Our starting design was a nanobody against small ubiquitin-related modifier, or SUMO, from an animal source.

The target sequence: MAEEKKSDEHINLKVTGQDGSVVHFKIKKNTPLRKLMSAYCERTGVKMGSMRFRFDGQPINETDTPSQLDMEDGDAIDVFQQQTGGHFKYFMKS

The starting nanobody: DVQLQESGGGLVQAGGSLRLSCAASGSVSGLNEMGWWRQAPGKEREFVARIRKNGKTMLADSVKGRFTISIDSAENTLALQMNRLKPEDTAVYYCFAIKNYKYWGQGTQVTVSS

Co-folded model of the target and the binder:
Amino acid sequence: MAEEKKSDEHINLKVTGQDGSVVHFKIKKNTPLRKLMSAYCERTGVKMGSMRFRFDGQPINETDTPSQLDMEDGDAIDVFQQQTGGHFKYFMKS
Amino acid sequence: DVQLQESGGGLVQAGGSLRLSCAASGSVSGLNEMGWWRQAPGKEREFVARIRKNGKTMLADSVKGRFTISIDSAENTLALQMNRLKPEDTAVYYCFAIKNYKYWGQGTQVTVSS
């Protein structure tokens, strides 16, 4: 019970956009983060391939799970646009 | 609301050191995370370091062993100690803080000359 409940445990994660926005997700620790990434893209109306997701600066693979990346409740994921061929649409303040 | 003010940037020779500070003011209780990103001209912004509320730190591989991140609890000030600086460290350094919104400072320029 306790061991299975631990593996089924949900945590709350934040997805932070470059505009300062924070979107909250609740996900099981053993669920591939593709589910969170897909949900974020669907909710914000963007294509999955147009965004990069990073945790502590490292790219998140679609098969990574919160437990594999040692994520804790309340942790934040950063999301970026793929438009990186120059410093063209983004300033840190906006 | 949280306001962030960076200081400590400047021009330094390669091999030198700088200490950046980020003063947080306003509704600062309950901050989950603070840290630093940097951006060089024509490049993507790059994660540098962060510190969580529980004191755990993470630094980018490119700066491990050279940079240290800390919080001065007496002044509620985030610090980034940068040692053995390289020209590749030249960038605008941005402080961030996360609560129910992600707050950014205005940035401070660090220029490392060879």

Residues are numbered sequentially along each chain, not by an antibody scheme. The binder's CDR2 faced acidic target loops, with R50, R52 and K56 forming salt bridges to target D56, D75 and E72, respectively. CDR3 lay against the strands around target T16 and G20, CDR1 reached target K14, and the framework added packing and a salt bridge. All structures and binding effects here are computed predictions, not experimental findings.

## Y101Q and K102Q

We began in CDR3, where Y101 hydrogen-bonded to the backbone of target D19 and rested on G20. Its neighbor K102 lay against target T16 and G20, with a backbone hydrogen bond to G20 and a salt bridge to D78. With both changed to glutamine, the complex was predicted to be far weaker than with the parent sequence, meaning the best design so far. No reliable pose emerged, and either mutation could have been responsible.

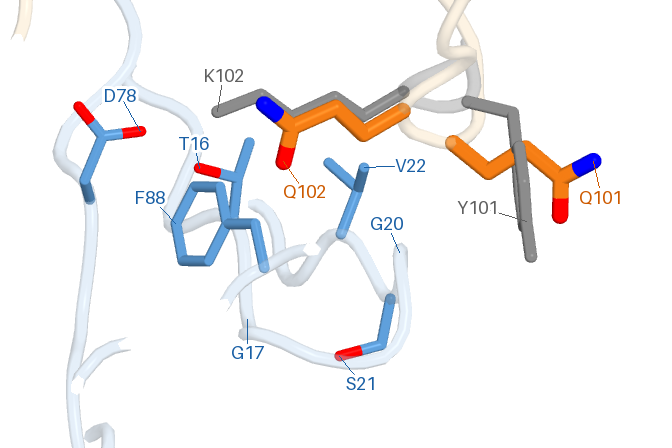
Y101Q and K102Q, with old side chains in gray, new ones in orange, and target residues including T16, G20 and D78 in blue. These views use one predicted model apiece and draw its polar contacts as dashes; the text counts only contacts that most of the models share.

## I98Y and Y101F

This variant enlarged CDR3's I98, which only grazed target K14 and A76, and removed the hydroxyl from Y101, the partner of target D19 and G20. With these mutations, recognition was predicted to deteriorate sharply. The binder could not be placed with confidence, so crowding and a lost hydrogen bond both remained possible explanations.

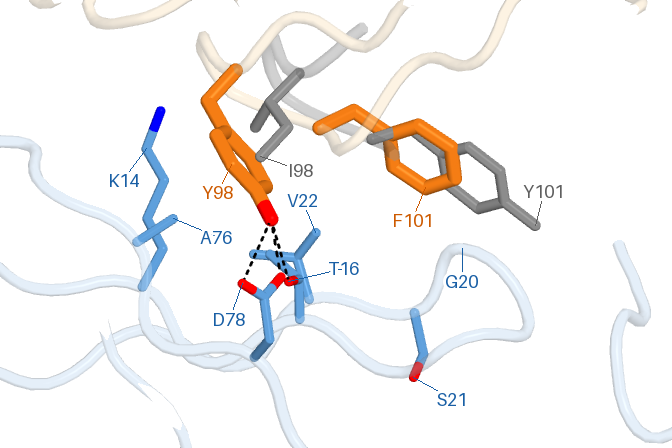
I98Y and Y101F with target K14, T16, G20 and A76.

## Y101R

Next, arginine alone replaced the tyrosine beside target D19 and G20. This binder was expected to bind about as avidly as the parent sequence, which we kept. R101 gave up the packing on target G20 but still hydrogen-bonded to the D19 backbone. That suggested an aromatic ring was dispensable if its replacement could make the polar contact.

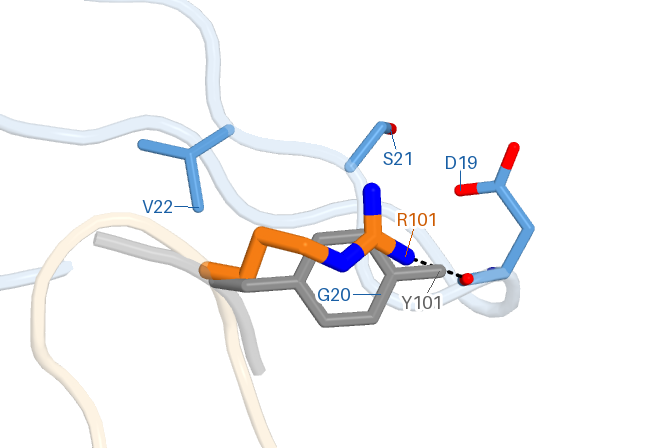
Y101R beside target D19, G20, S21 and V22.

## Y101K

Lysine then took the same tyrosine's place by target D19 and G20. Predicted binding went down against the parent sequence. K101 merely brushed target G20 and V22, with no hydrogen bond to D19. Positive charge was apparently not enough here, and arginine's flat, longer-reaching guanidinium group may have been the closer stand-in for tyrosine.

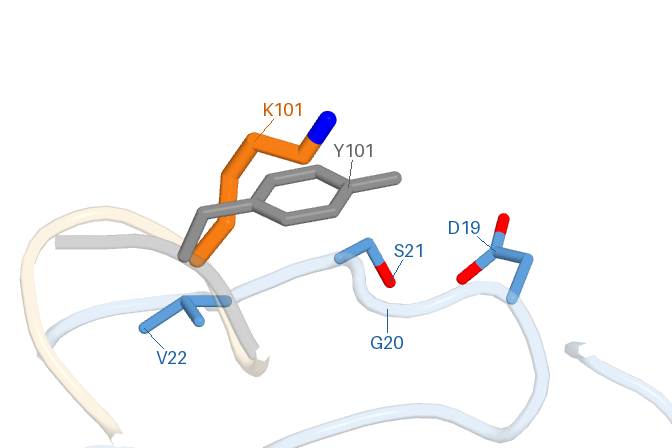
Y101K beside target D19, G20, S21 and V22.

## L31F and M58R

In CDR1, L31 had no lasting target contact, while M58 in CDR2 leaned on target D56. Given L31F and M58R together, binding was expected to improve, and this variant became the parent sequence. R58 kept the packing and added a salt bridge to target D56, and binder I98 settled against target T16. F31 still made no stable contact. Charge pairing was a plausible reason, but this comparison could not divide the credit between the mutations.

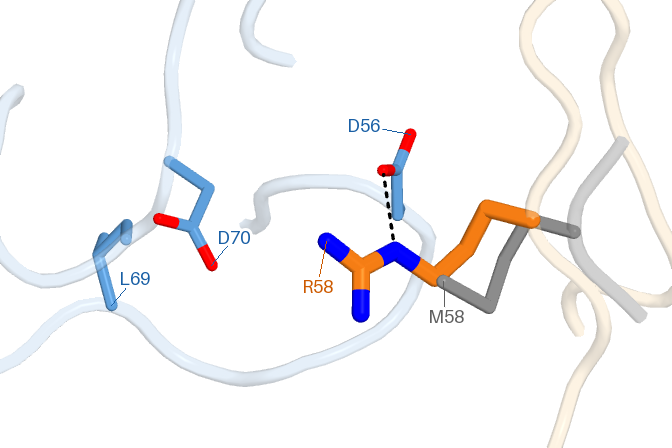
M58R with target D56, L69 and D70.

## R52Y

In the new parent sequence, the binder's R52 packed against target E72 and D75 and formed salt bridges with both. With tyrosine at this CDR2 position, the complex was predicted to hold far less tightly. There was no trustworthy pose to inspect, though a neutral ring would presumably be a poor substitute for a positive charge between carboxylates.

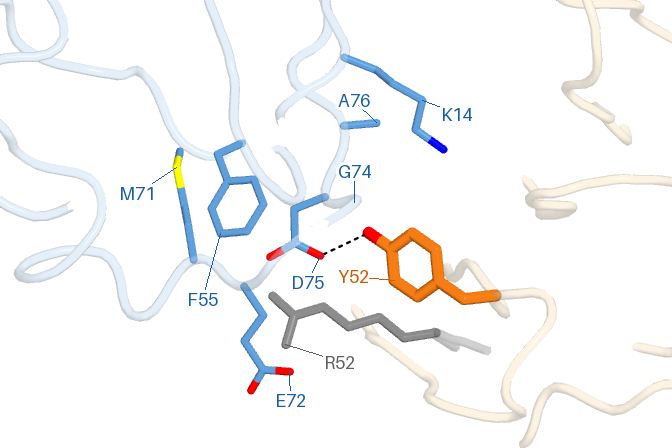
R52Y on the binder, with target F55, E72, G74 and D75.

## R58K and K102N

Here lysine replaced R58, the salt-bridge partner of target D56, and asparagine replaced K102, which engaged target T16, G20 and D78. Predicted recognition deteriorated greatly, and the pose was uncertain. A short, neutral asparagine could not preserve the salt bridge to target D78, but the change at binder position 58 may also have contributed.

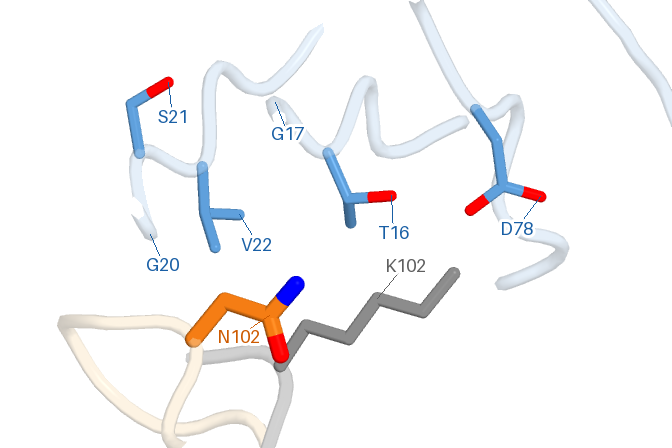
K102N with target T16, G20 and D78.

## R58L

This time R58, packed and charge-paired against target D56, changed on its own. The binder with R58L was expected to bind far less avidly than the parent sequence. Leucine still touched target D56, but the nanobody shifted, losing the hydrogen bond from its N32 to target K14 and the packing of its W104 on target M92. Since uncharged methionine had sat here at the start with those contacts intact, leucine's branched shape may have mattered beyond the missing charge.

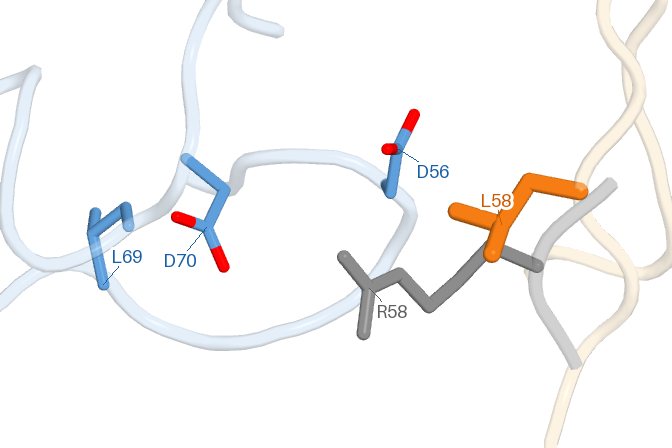
R58L with target D56, L69 and D70.

## R50Y and K102P

CDR2's R50 lay against target D56 in a salt bridge, while CDR3's K102 held target T16, G20 and D78. With R50Y and K102P on the binder, computed binding fell steeply, and no dependable pose was found. Both mutations removed a positive charge, and proline also lacks the backbone NH used in strand pairing. Any of these changes could have hurt.

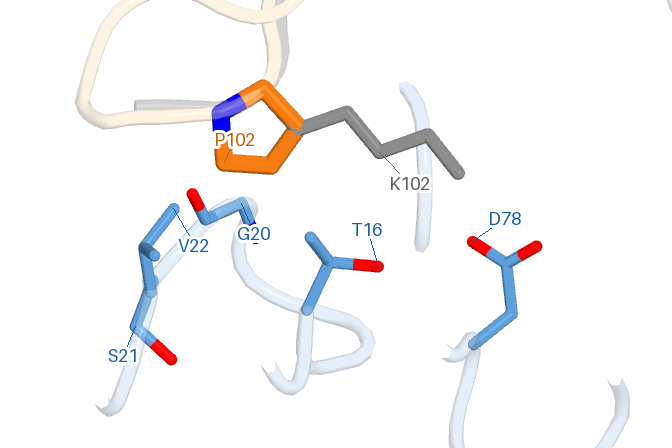
K102P, with the variant laid onto the earlier design's pose, near target T16, G20 and D78.

## Y101Q

We returned to Y101, now resting on target G20 and S21 and hydrogen-bonded to the D19 backbone. Given Y101Q alone, binding was expected to diminish. Glutamine only skimmed target G20 and V22, much as lysine had. The likely trouble was that it preserved neither the packing nor the hydrogen bond, whereas arginine had kept the latter.

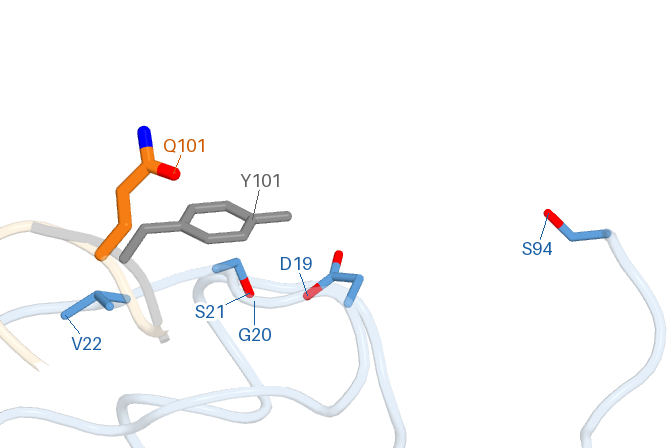
Y101Q beside target D19, G20, S21 and V22.

## N54H and I98Y

In CDR2, N54 hydrogen-bonded to target E72, and in CDR3, I98 sat against target T16. The complex carrying N54H and I98Y was predicted to be much weaker than that of the parent sequence, with no clear pose to explain why. I98Y had now appeared in two poorly ranked variants, hinting that the ring was too bulky, although it had company both times.

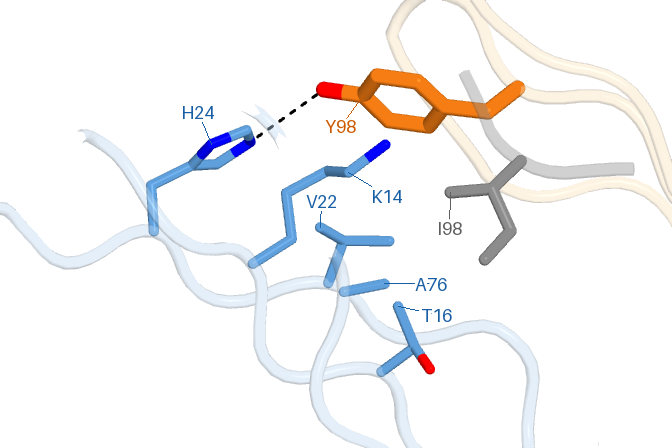
I98Y with target K14, T16, V22 and A76.

## N32D

In CDR1, N32 hydrogen-bonded to target K14. With aspartate in its place, recognition was predicted to improve, and N32D joined L31F and M58R in the parent sequence. The hydrogen bond became a salt bridge, probably helping because aspartate offered the lysine an opposite charge in nearly the same shape. Elsewhere, binder E44 gained a salt bridge to the target's R52, while binder I98 and W104 lost their packing on target T16 and M92, respectively.

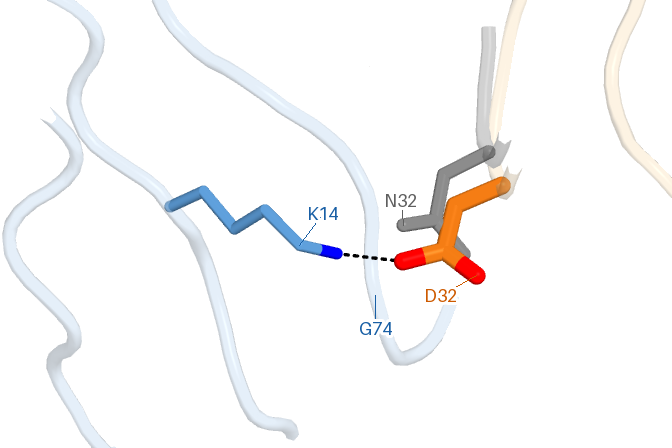
N32D with target K14 and G74.

## R50Q and K56E

These CDR2 mutations neutralized R50, paired with target D56, and reversed the charge of K56, paired with target E72. The resulting binder was expected to bind far less avidly than the parent sequence and could not be reliably positioned. Lost attraction and new repulsion at the acidic loops were both reasonable suspects.

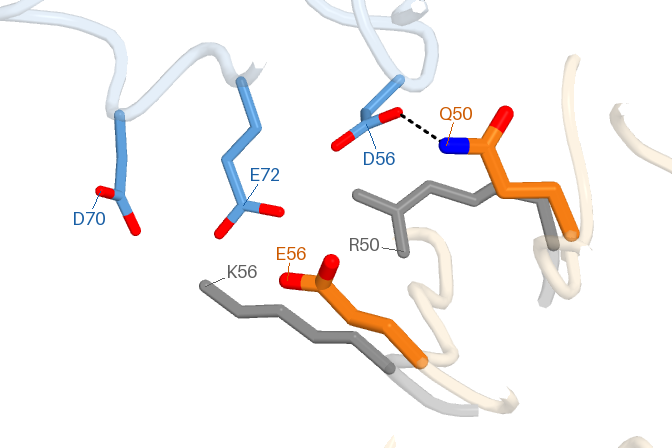
R50Q and K56E with target D56, D70 and E72.

## R58W and I98V

Binder R58 still held target D56, and binder I98 now rested against target K14. With R58W and I98V, predicted binding dropped far below that of the parent sequence. Tryptophan scarcely reached target D56 and E72, and valine only grazed K14. The pose moved, separating binder F47 from target G57 and breaking the salt bridge from binder R52 to target E72. Binder E33 escaped the like charge of target D56, but that was apparently little compensation.

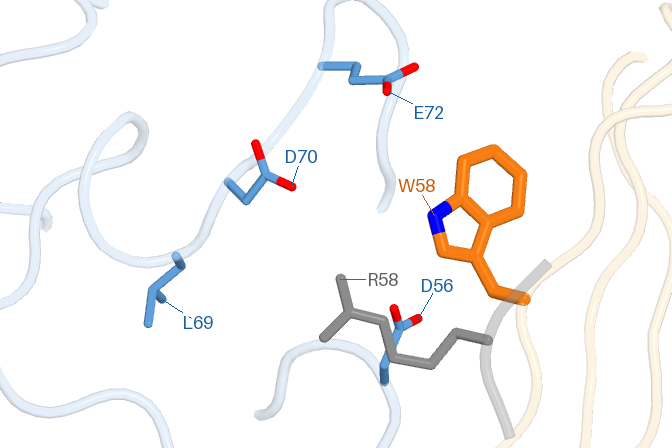
R58W with target D56, L69, D70 and E72.

## R58M

This mutation restored methionine in place of the arginine paired with target D56. Given R58M, binding was expected to be essentially unaltered, so the parent sequence kept arginine. Methionine retained the packing without the salt bridge. In this background, then, a long, flexible side chain seemed to matter more than charge, which cautioned against crediting the earlier joint gain to M58R alone.

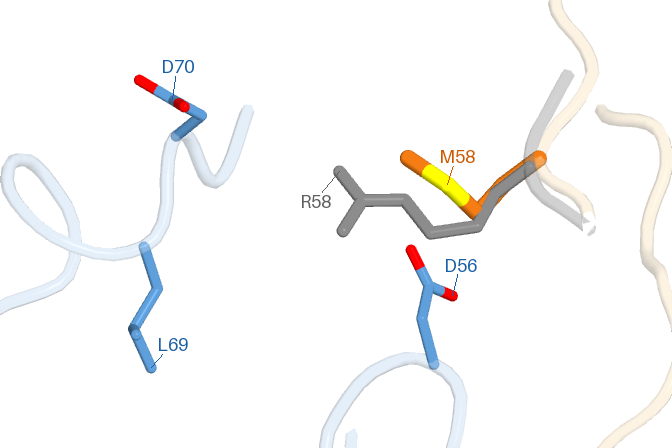
R58M with target D56, L69 and D70.

## R50I

Binder R50 also packed against target D56 and formed a salt bridge with it. With isoleucine there, the complex was predicted to hold far less tightly. I50 made no persistent target contact, and binder E33 no longer sat near target D56. Easing that repulsion seemingly could not offset the loss of arginine's reach and charge.

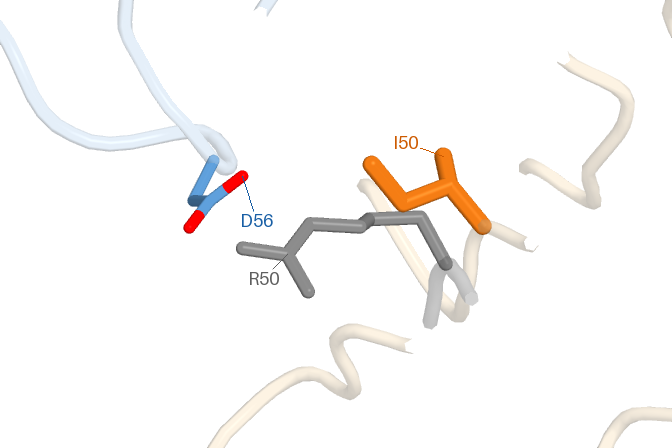
R50I with target D56.

## R52K

Lysine replaced the binder's R52, which packed against target E72 and formed salt bridges to E72 and D75. With this mutation, recognition was predicted to improve, and it was carried forward. K52 kept the salt bridges but not the packing. Together with the tyrosine result, this suggested a preference for positive charge, though the contacts did not explain lysine's advantage over arginine.

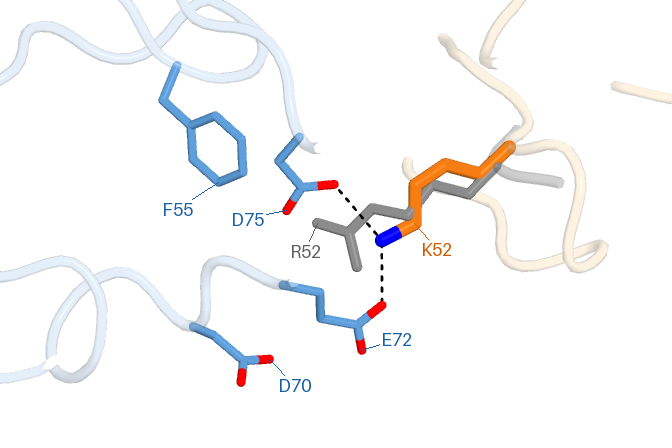
R52K on the binder, with target F55, D70, E72 and D75.

## What the predictions favored

The best design overall carried L31F, N32D, R52K and M58R. It had a confidently modelled interface and was predicted to bind far better than the start.

Its sequence: DVQLQESGGGLVQAGGSLRLSCAASGSVSGFDEMGWWRQAPGKEREFVARIKKNGKTRLADSVKGRFTISIDSAENTLALQMNRLKPEDTAVYYCFAIKNYKYWGQGTQVTVSS

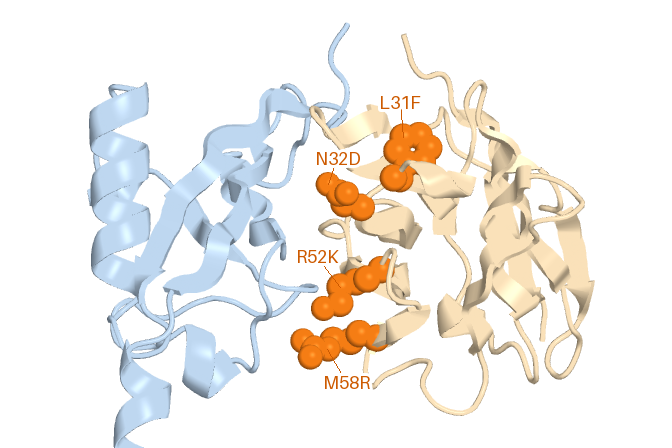
The whole final complex, with the target in pale blue, the binder in pale orange and side chains that differ from the start as orange spheres.

So what did this target want? At its acidic loops, the predictions favored long, positive CDR2 side chains: R50 against target D56, K52 between target E72 and D75, and K56 against target E72. Single mutations supported the first two, while K56 changed only in a pair. At binder position 58, arginine and methionine served about equally. Opposite target K14, the preferred charge was negative, supplied by D32. F31 was carried along with no demonstrated role.

Along the target's strands, the predictions favored tyrosine or arginine at binder position 101. Both could reach the backbone of target D19, although in the final design Y101 simply packed on target G20 and S21. Binder K102 combined packing, backbone pairing and a salt bridge to target D78, but was never mutated alone. The unvaried framework completed the interface, with W37 and F47 around target G57, R45 and W104 on the patch of target F88, F91 and M92, and E44 paired with target R52 and R54.

On the binder, the predictions argued against isoleucine at 50, tyrosine at 52, leucine at 58, and lysine or glutamine at 101. Less certainly, since these came only in pairs, they also discouraged tyrosine at 98, tryptophan at 58, an acid at 56 and replacing K102.